# Designing a nanobody against a Stenotrophomonas peptidase domain protein

The target is a peptidase S24/S26A/S26B/S26C domain-containing protein from Stenotrophomonas: MEAVSLGDCSAGERTGASVAYVSVKDDLNAPALEAGDVLLVDLGVTRWGYDGVYVVDINGEPVVRFVQDRGGGRLYVYCLSLMDQGQSLPCEAVSILAAAKAVTKTRRIA

The starting binder is a nanobody, numbered sequentially along its chain: DVQLQESGGGLVQAGGSLRLSCAASGSKGPMFLMGWWRQAPGKEREFVARITRNGNEKLADSVKGRFTISIDSAENTLALQMNRLKPEDTAVYYCFAWNSGEYWGQGTQVTVSS

Folding the sequences together gives this model.
């Protein structure tokens, strides 16, 4: 674990690229992410670097969440449709598995 | 449909070693993450270890330094090397895989006698 000496969570380490597609299974992050959407994620991103969507590890369980900087070395982890029910955590307590880079939106036509 | 097949469980004396394996079939590519959870009688299922397809590992504090997790992401094959086993490690060990949804194996019994 890397020490955060400046209260800034922006120092991310990038390793060799590895990308995956992750389907959105619910509407917890609606309207930005809706069930049936597909995220392109970069597993080389293991630390927060910008406000956005990440795959994070909650006690061994991967989940898709918005993560934003709250200053002072803290990050806010939340579902967009439930923004007021998020968690403010120290950067080192937020275990990031991947960053979302793109989304393919699904639109019903029939 | 993804199916997970565990192997390698059994009875072993304290201080001994076992290697668990899990093969995923029915998948068209590597899983995002694979891992191991365990459940002792009368207890809730607890996290043991997981690894992402690009090698990001996490192990529970109770097994750090004794267990090693590895994955061959090209073949969706997961391994857990368990060394210096303790009676507290006695449990059913479940293979777990995640790629947007959860997949669980049937479990394999590990019994560590004192």
């Amino acid at each position: 674990m890397e020490a955060v000496s400046l209260g800034d969570c922006s120092a991310g380490e990038r390793t060799g690229a590895s990308v995956a597609y992750v389907s959105v299974k619910d509407d917890l992050n609606a309207p930005a992410l809706e069930a049936g959407d597909v995220l392109l994620v970069d597993l080389g991103v293991t630390r927060w670097g910008y406000d956005g969507v990440y795959v994070v590890d909650i006690n061994g369980e991967p989940v898709v969440r918005f993560v934003q900087d709250r200053g002072g070395g803290r990050l806010y982890v939340y579902c967009l449709s439930l923004m007021d029910q998020g968690q403010s955590l120290p950067c080192e307590a937020v275990s990031i598995l991947a960053a979302a880079k793109a989304v393919t939106k699904t639109r019903r036509i029939a | 449909d993804v199916q997970l097949q565990e192997s390698g469980g059994g009875l072993v004396q304290a201080g001994g070693s076992l290697r668990l394996s899990c093969a995923a079939s029915g998948s068209k590519g590597p899983m995002f993450l694979m891992g191991w959870w365990r459940q002792a009688p009368g207890k809730e299922r607890e996290f043991v270890a997981r690894i992402t397809r690009n090698g990001n590992e996490k192990l529970a504090d109770s097994v750090k330094g004794r267990f090693t997790i590895s994955i061959d992401s090209a073949e969706n094959t997961l391994a857990l090397q368990m060394n210096r086993l303790k009676p507290e490690d006695t449990a059913v060990y479940y293979c777990f895989a995640w790629n947007s949804g959860e997949y669980w194996g049937q479990g394999t019994q590990v019994t560590v006698s004192s």

Every structure and outcome here is a computed prediction, and none has been confirmed by experiment.

1. Is the L33G variant, altered in CDR1, a stronger binder than the starting design? No, the two are predicted to be about equivalent. The leucine rests on the target's P62, while glycine makes no lasting contact. The binder's W37, F96 and W98 also lose some packing, but its P30 and F32 gain some around the target's A20, which may compensate. The starting design remains the reference.

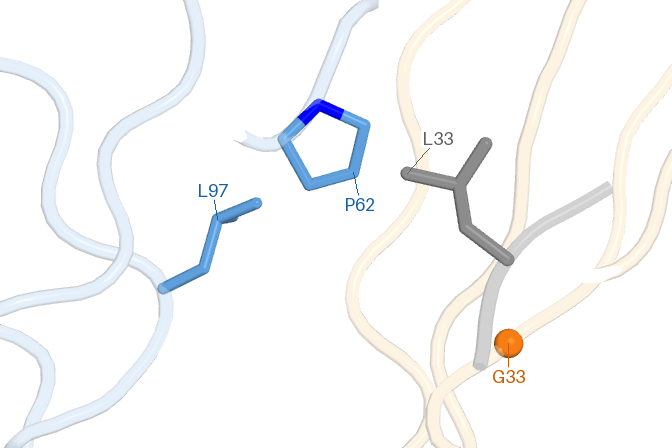
L33G beside the target's P62 and L97, with the old side chain in gray, the new one in orange and target residues in blue. Only one of the repeated predictions is pictured each time, with dashes for its possible hydrogen bonds; the description keeps to bonds found in a majority of the models.

2. Does W98I, in CDR3, hurt or help binding? It hurts, according to the prediction. The tryptophan lies across the target's V22, V55 and P62, and with isoleucine the binder cannot be placed reliably. Both side chains are hydrophobic, so this patch probably needs the breadth of the flat ring as well. W98 stays.

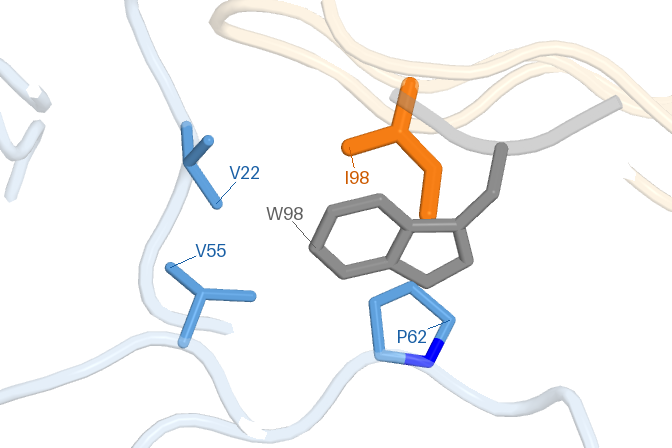
W98I with the target's V22, V55 and P62.

3. What does N99D, also in CDR3, do to affinity? It raises the predicted affinity. Asparagine and aspartate each only graze the target's Y21, so the contacts don't explain the gain. The mutation adds a negative charge with almost no change in shape, and it becomes part of the reference.

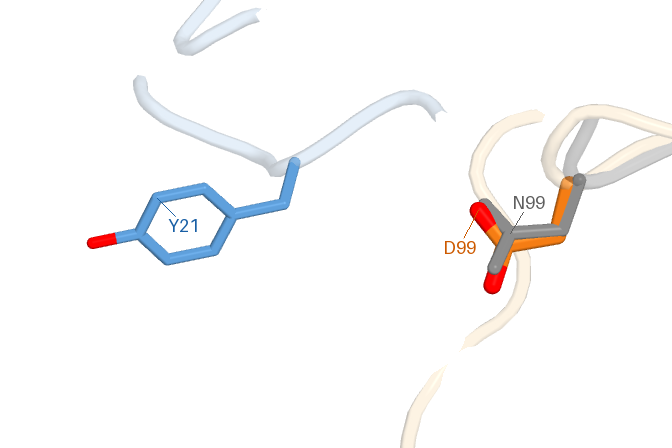
N99D next to the target's Y21.

4. Would the binder lose grip with K58R, in CDR2? No, its grip is expected to tighten. In the reference the lysine only brushes the target's D57, whereas arginine forms a salt bridge with it. Arginine's longer reach and broad charged tip plausibly suit that carboxylate better. The binder's R53 and N54 also settle against the target's A20 and S18, respectively. K58R is carried forward with N99D.

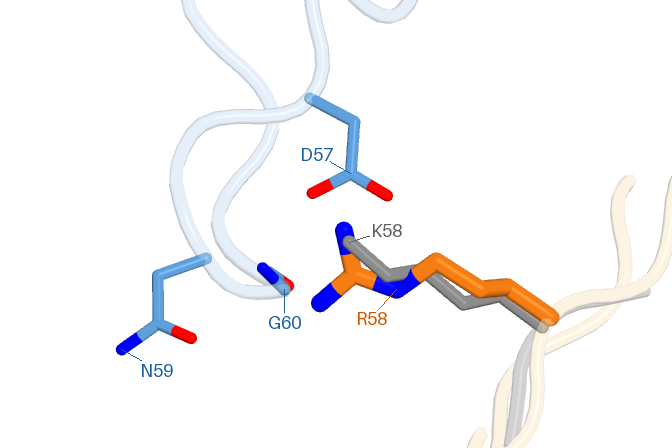
K58R with the target's D57, N59 and G60.

5. What's the likely effect of R53A, in CDR2? Likely a loss in binding. The arginine hydrogen-bonds to the backbone of the target's V19 and leans on A20, both in a strand. Alanine is too short and has no polar group for that job, and it just skims the target's L43. The binder's N54 also comes away from the target's S18. R53 is kept.

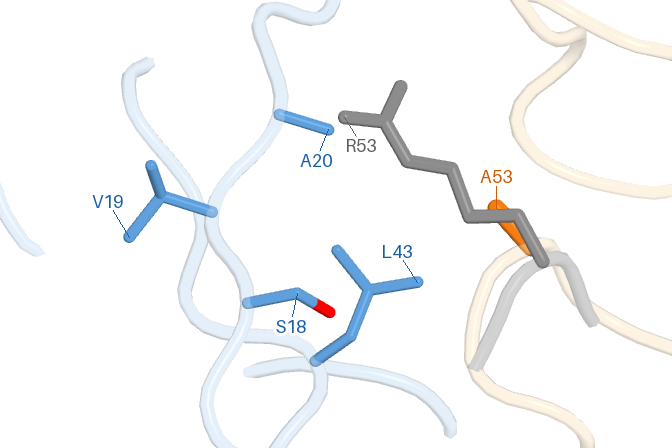
R53A with the target's S18, V19, A20 and L43.

6. Does N54S, the next position in CDR2, make a stronger binder than the reference? No, it is predicted to be far weaker. The asparagine fits against the target's loop residues S18 and L43 and hydrogen-bonds to the L43 backbone. With serine, no dependable arrangement of the complex emerges. Serine is polar too, but may be too short to make the same bond. The reference is unchanged.

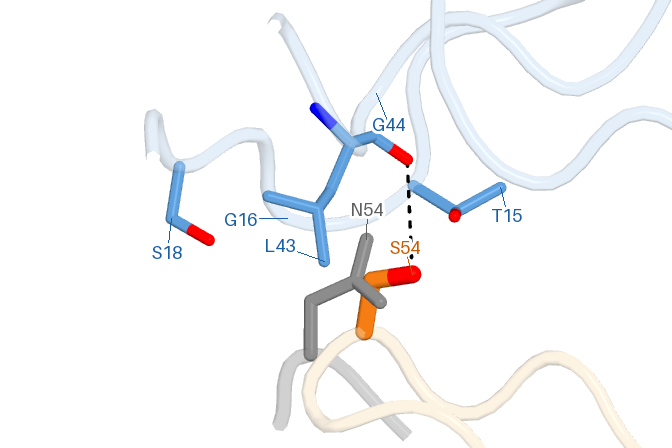
N54S with the target's T15, G16, S18, L43 and G44.

7. Does N54G hurt or help? It hurts predicted binding, though less than serine does. Glycine gives up both the packing and the hydrogen bond, and has no stable contact of its own. The binder's R53 now rests on the target's L43, which may soften the loss. Since glycine is smaller than serine, side-chain length alone cannot account for both results. N54 stays.

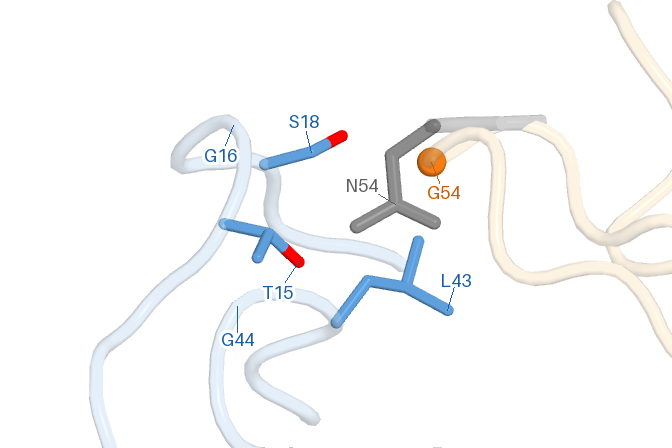
N54G with the target's T15, G16, S18, L43 and G44.

8. What does R53Q do to affinity? Nothing meaningful, as the computed affinity holds steady. Glutamine drops the packing on the target's A20 but keeps the hydrogen bond to the V19 backbone, and the binder's F32 picks up the target's V41. Taken with the alanine result, this suggests that the hydrogen bond matters more than the positive charge. The reference keeps its arginine.

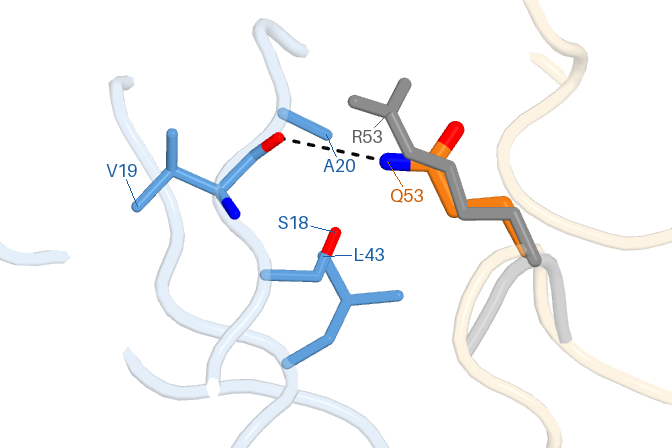
R53Q with the target's S18, V19, A20 and L43.

9. If the T52L variant were made, would it lose grip? Yes, its modelled grip loosens sharply. This CDR2 threonine makes only glancing contact with the target's L43 and L97. Leucine might seem a good match for those hydrophobic neighbors, yet the variant has no convincing placement on the target. There may be too little room, or the threonine may help shape its own loop. T52 is retained.

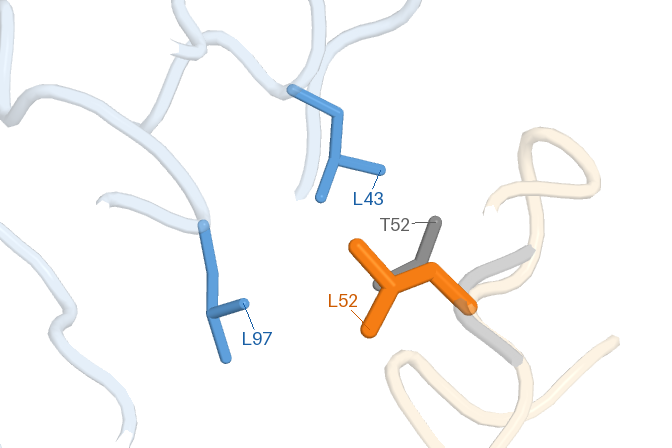
T52L near the target's L43 and L97.

10. What's the likely effect of R53P? Likely a large loss in binding. Like alanine, proline loses the target's V19 and A20, only grazes L43, and leaves the binder's N54 without its contact on the target's S18. Proline also restricts the backbone and has no amide hydrogen, so strain in CDR2 could explain why it fares worse than alanine. The mutation is dropped.

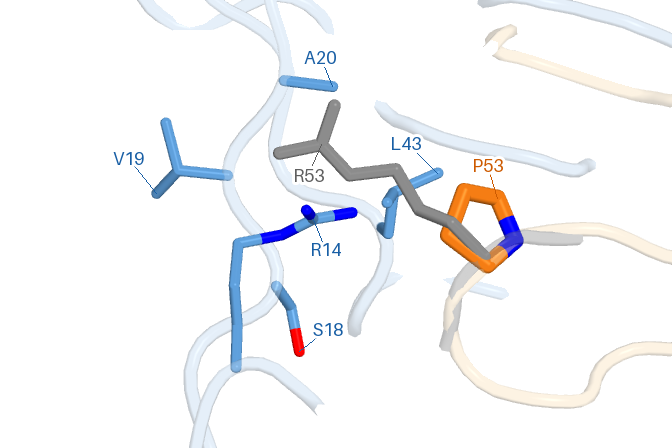
R53P with the target's R14, S18, V19, A20 and L43.

11. Is the N54R variant a stronger binder than the reference? No, it comes out far weaker in the prediction. The binder adopts a different orientation, with the arginine against the target's G60 instead of S18 and L43. The original site probably cannot accommodate such a long, charged side chain. With smaller and larger replacements both losing ground, asparagine seems to fit quite specifically, and it stays.

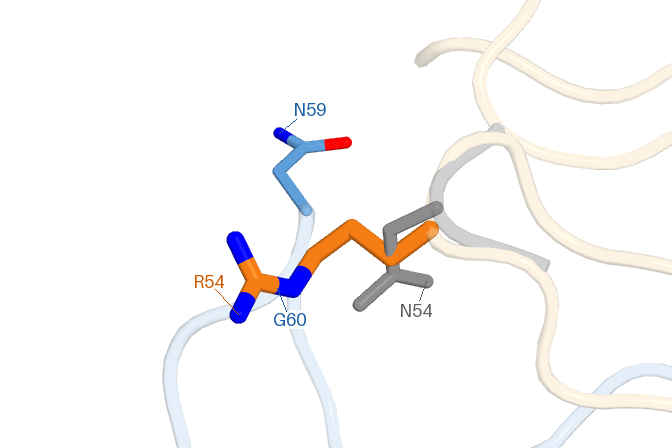
N54R with the target's N59 and G60, with the old binder laid onto the new pose.

12. Does N56G, further along CDR2, hurt or help? It is predicted to hurt badly. The asparagine sits only lightly against the target's T46, I96 and L97, and glycine holds no regular contact. The binder's N54 also slips off the target's S18. So little lost contact hardly explains so large a drop, and glycine's flexibility may be unsettling the loop. N56 is kept.

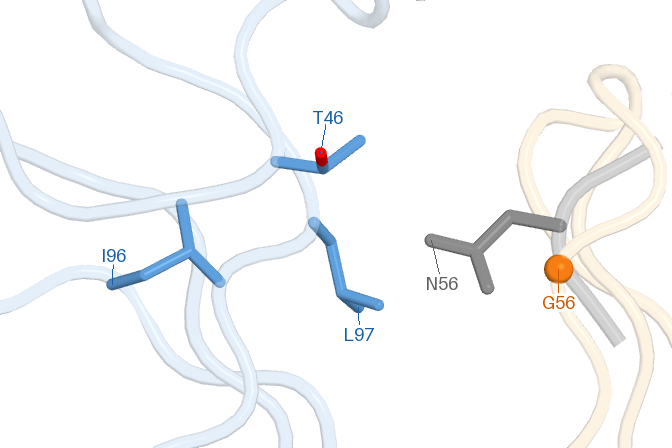
N56G near the target's T46, I96 and L97.

13. What does E102K, in CDR3, do to affinity? It raises the computed affinity. The binder's glutamate sits close to the target's E61, putting like charges together, and lysine turns that pairing into a salt bridge. The binder's framework residue W37 also gains packing on the target's N59. Swapping repulsion for attraction is the probable reason for the gain. The reference now carries N99D, K58R and E102K.

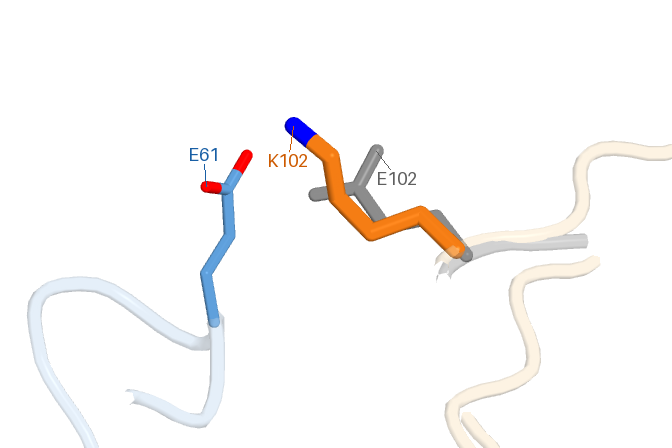
E102K facing the target's E61.

14. Would the L33M variant lose grip? No, its predicted grip stays about the same. Methionine, a flexible hydrophobic residue of similar size, rests on the target's P62 as leucine does. The binder's K102 adds packing on the target's E61 while its F96 loses P62, an apparently even trade. The reference keeps L33.

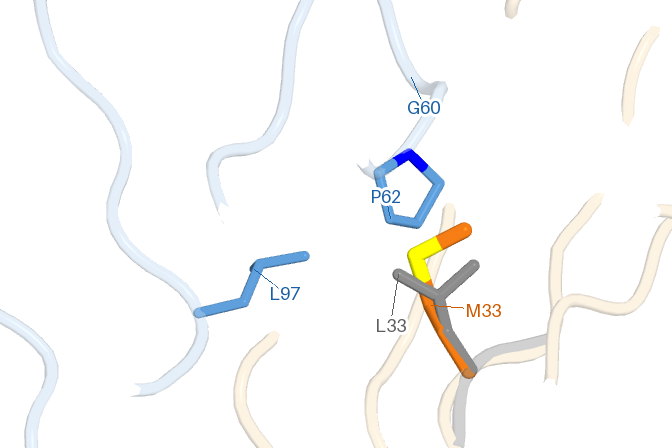
L33M with the target's G60, P62 and L97.

15. What's the likely effect of F32L, in CDR1? Likely a loss in binding. The phenylalanine nestles among the target's V22, L43, V55, L97 and A98, a hydrophobic patch formed mostly by strand residues. Leucine gives these up and lies against A20 instead. As at binder position 98, a smaller aliphatic side chain seems unable to stand in for the ring. F32 stays.

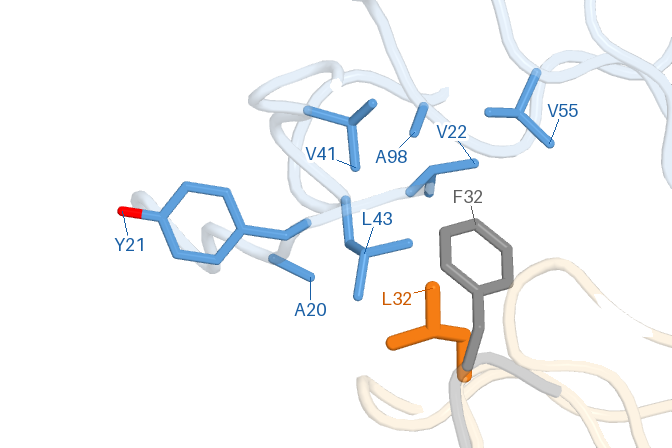
F32L with the target's A20, Y21, V22, V41, L43, V55 and A98.

16. Does R53E make a stronger binder than the reference? No, the prediction is for a much weaker one. Glutamate lies on the target's L43, giving up A20 and the bond to the V19 backbone. The binder's R50 loses its hydrogen bond to the target's S95, although W98 gains one to the backbone of the target's P62. Glutamate resembles the tolerated glutamine in shape but cannot normally donate a hydrogen bond, which may be decisive, along with its negative charge. R53 remains.

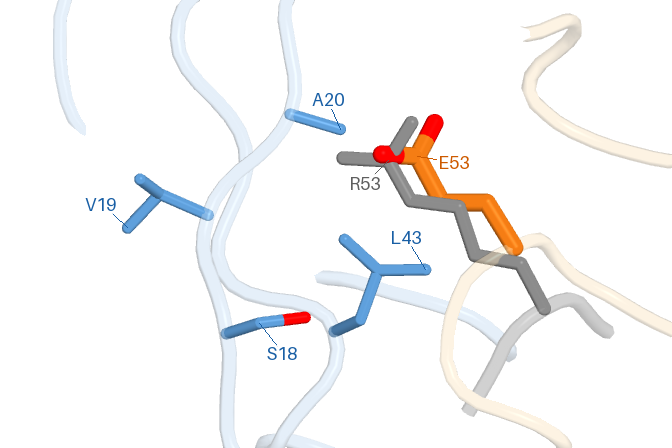
R53E with the target's S18, V19, A20 and L43.

17. Does F96K, at the base of CDR3, hurt or help? It hurts modelled binding by a wide margin. Lysine trades the ring's packing on the target's P62 for a salt bridge with E61. Meanwhile the binder's F32 loses the target's V22, W37 loses N59, and R50 loses its bond to S95. The binder's K102 already pairs with E61 in the reference, so another positive charge probably adds too little to repay the lost packing. F96 is kept.

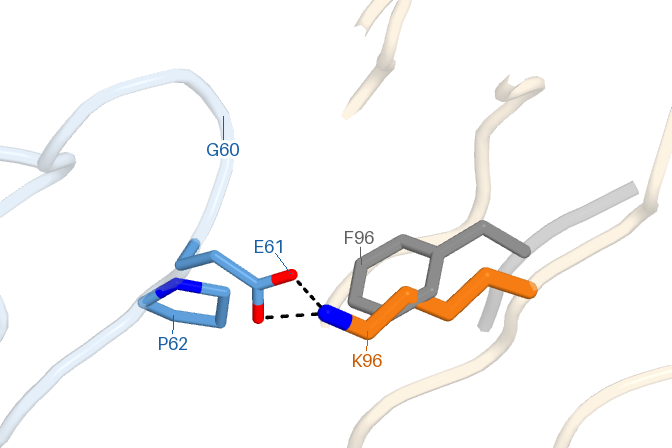
F96K with the target's G60, E61 and P62.

18. What does L33F do to affinity? It lowers the predicted affinity. Phenylalanine keeps the target's P62 and also reaches D57, G60 and L97, while the binder's F32 and K102 add packing on the target's A20 and E61. The extra contact doesn't account for a loss. Since glycine and methionine are both tolerated, the ring may simply be too bulky, perhaps crowding D57 where it forms salt bridges. L33 stays.

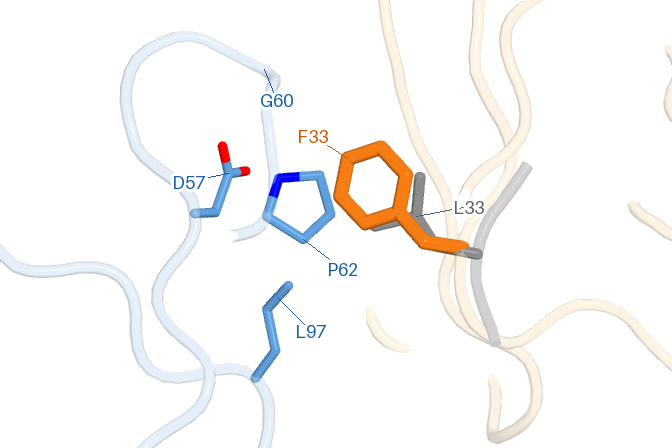
L33F with the target's D57, G60, P62 and L97.

19. If the K102Y variant were made, would it lose grip? Yes, its grip is expected to loosen greatly. Tyrosine gives up the salt bridge with the target's E61, instead resting on P62 and hydrogen-bonding to its backbone. The binder's W98 gains the target's V64, but W37, R50 and N54 lose their contacts with the target's N59, S95 and S18, respectively. The ring seems to cost both the charge pair and some of the wider fit. K102 is retained.

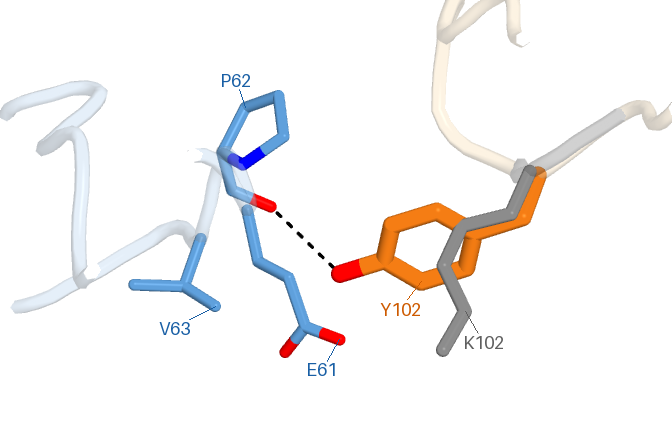
K102Y with the target's E61, P62 and V63.

The best design overall carries K58R, N99D and E102K, and is predicted to bind far better than the starting nanobody, with a confidently modelled interface.

Its sequence is: DVQLQESGGGLVQAGGSLRLSCAASGSKGPMFLMGWWRQAPGKEREFVARITRNGNERLADSVKGRFTISIDSAENTLALQMNRLKPEDTAVYYCFAWDSGKYWGQGTQVTVSS

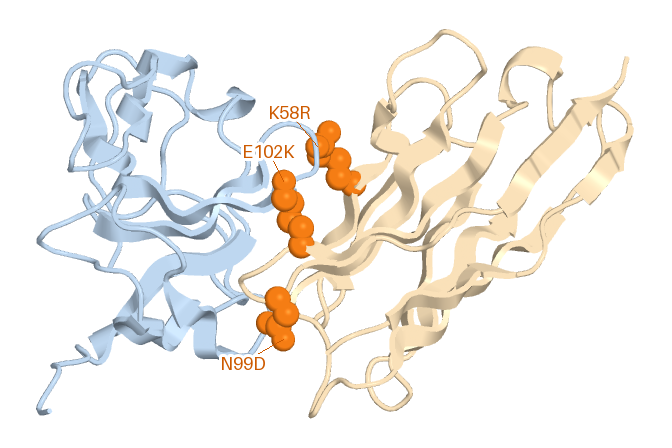
The whole final complex, with the target in pale blue, the binder in pale orange and the side chains that differ from the start as orange spheres.

So what does this target want from a binder? The predictions favor aromatic rings on its hydrophobic surface: the binder's F32 among the target's V22, L43, V55, L97 and A98, W98 across V22, V55 and P62, and F96 on P62. Smaller aliphatic residues at 32 and 98 fare worse, as does lysine at 96. Binder position 33 is more forgiving, accepting glycine, leucine or methionine, though phenylalanine is disfavored.

They also favor well-placed positive charges opposite the target's acidic residues, with the binder's R50 and R58 pairing with D57 and its K102 with E61. Glutamate and tyrosine at 102 both do worse than lysine. Aspartate is preferred to asparagine at binder position 99, for reasons the contacts don't reveal.

In CDR2, the models favor hydrogen bonds to the target's backbone, from arginine or glutamine at 53 to V19 and from asparagine at 54 to L43. They argue against alanine, proline or glutamate at 53, and against serine, glycine or arginine at 54. The binder's T52 and N56 are also best left in place, since the replacements tried bring large predicted losses even though these residues hardly meet the target.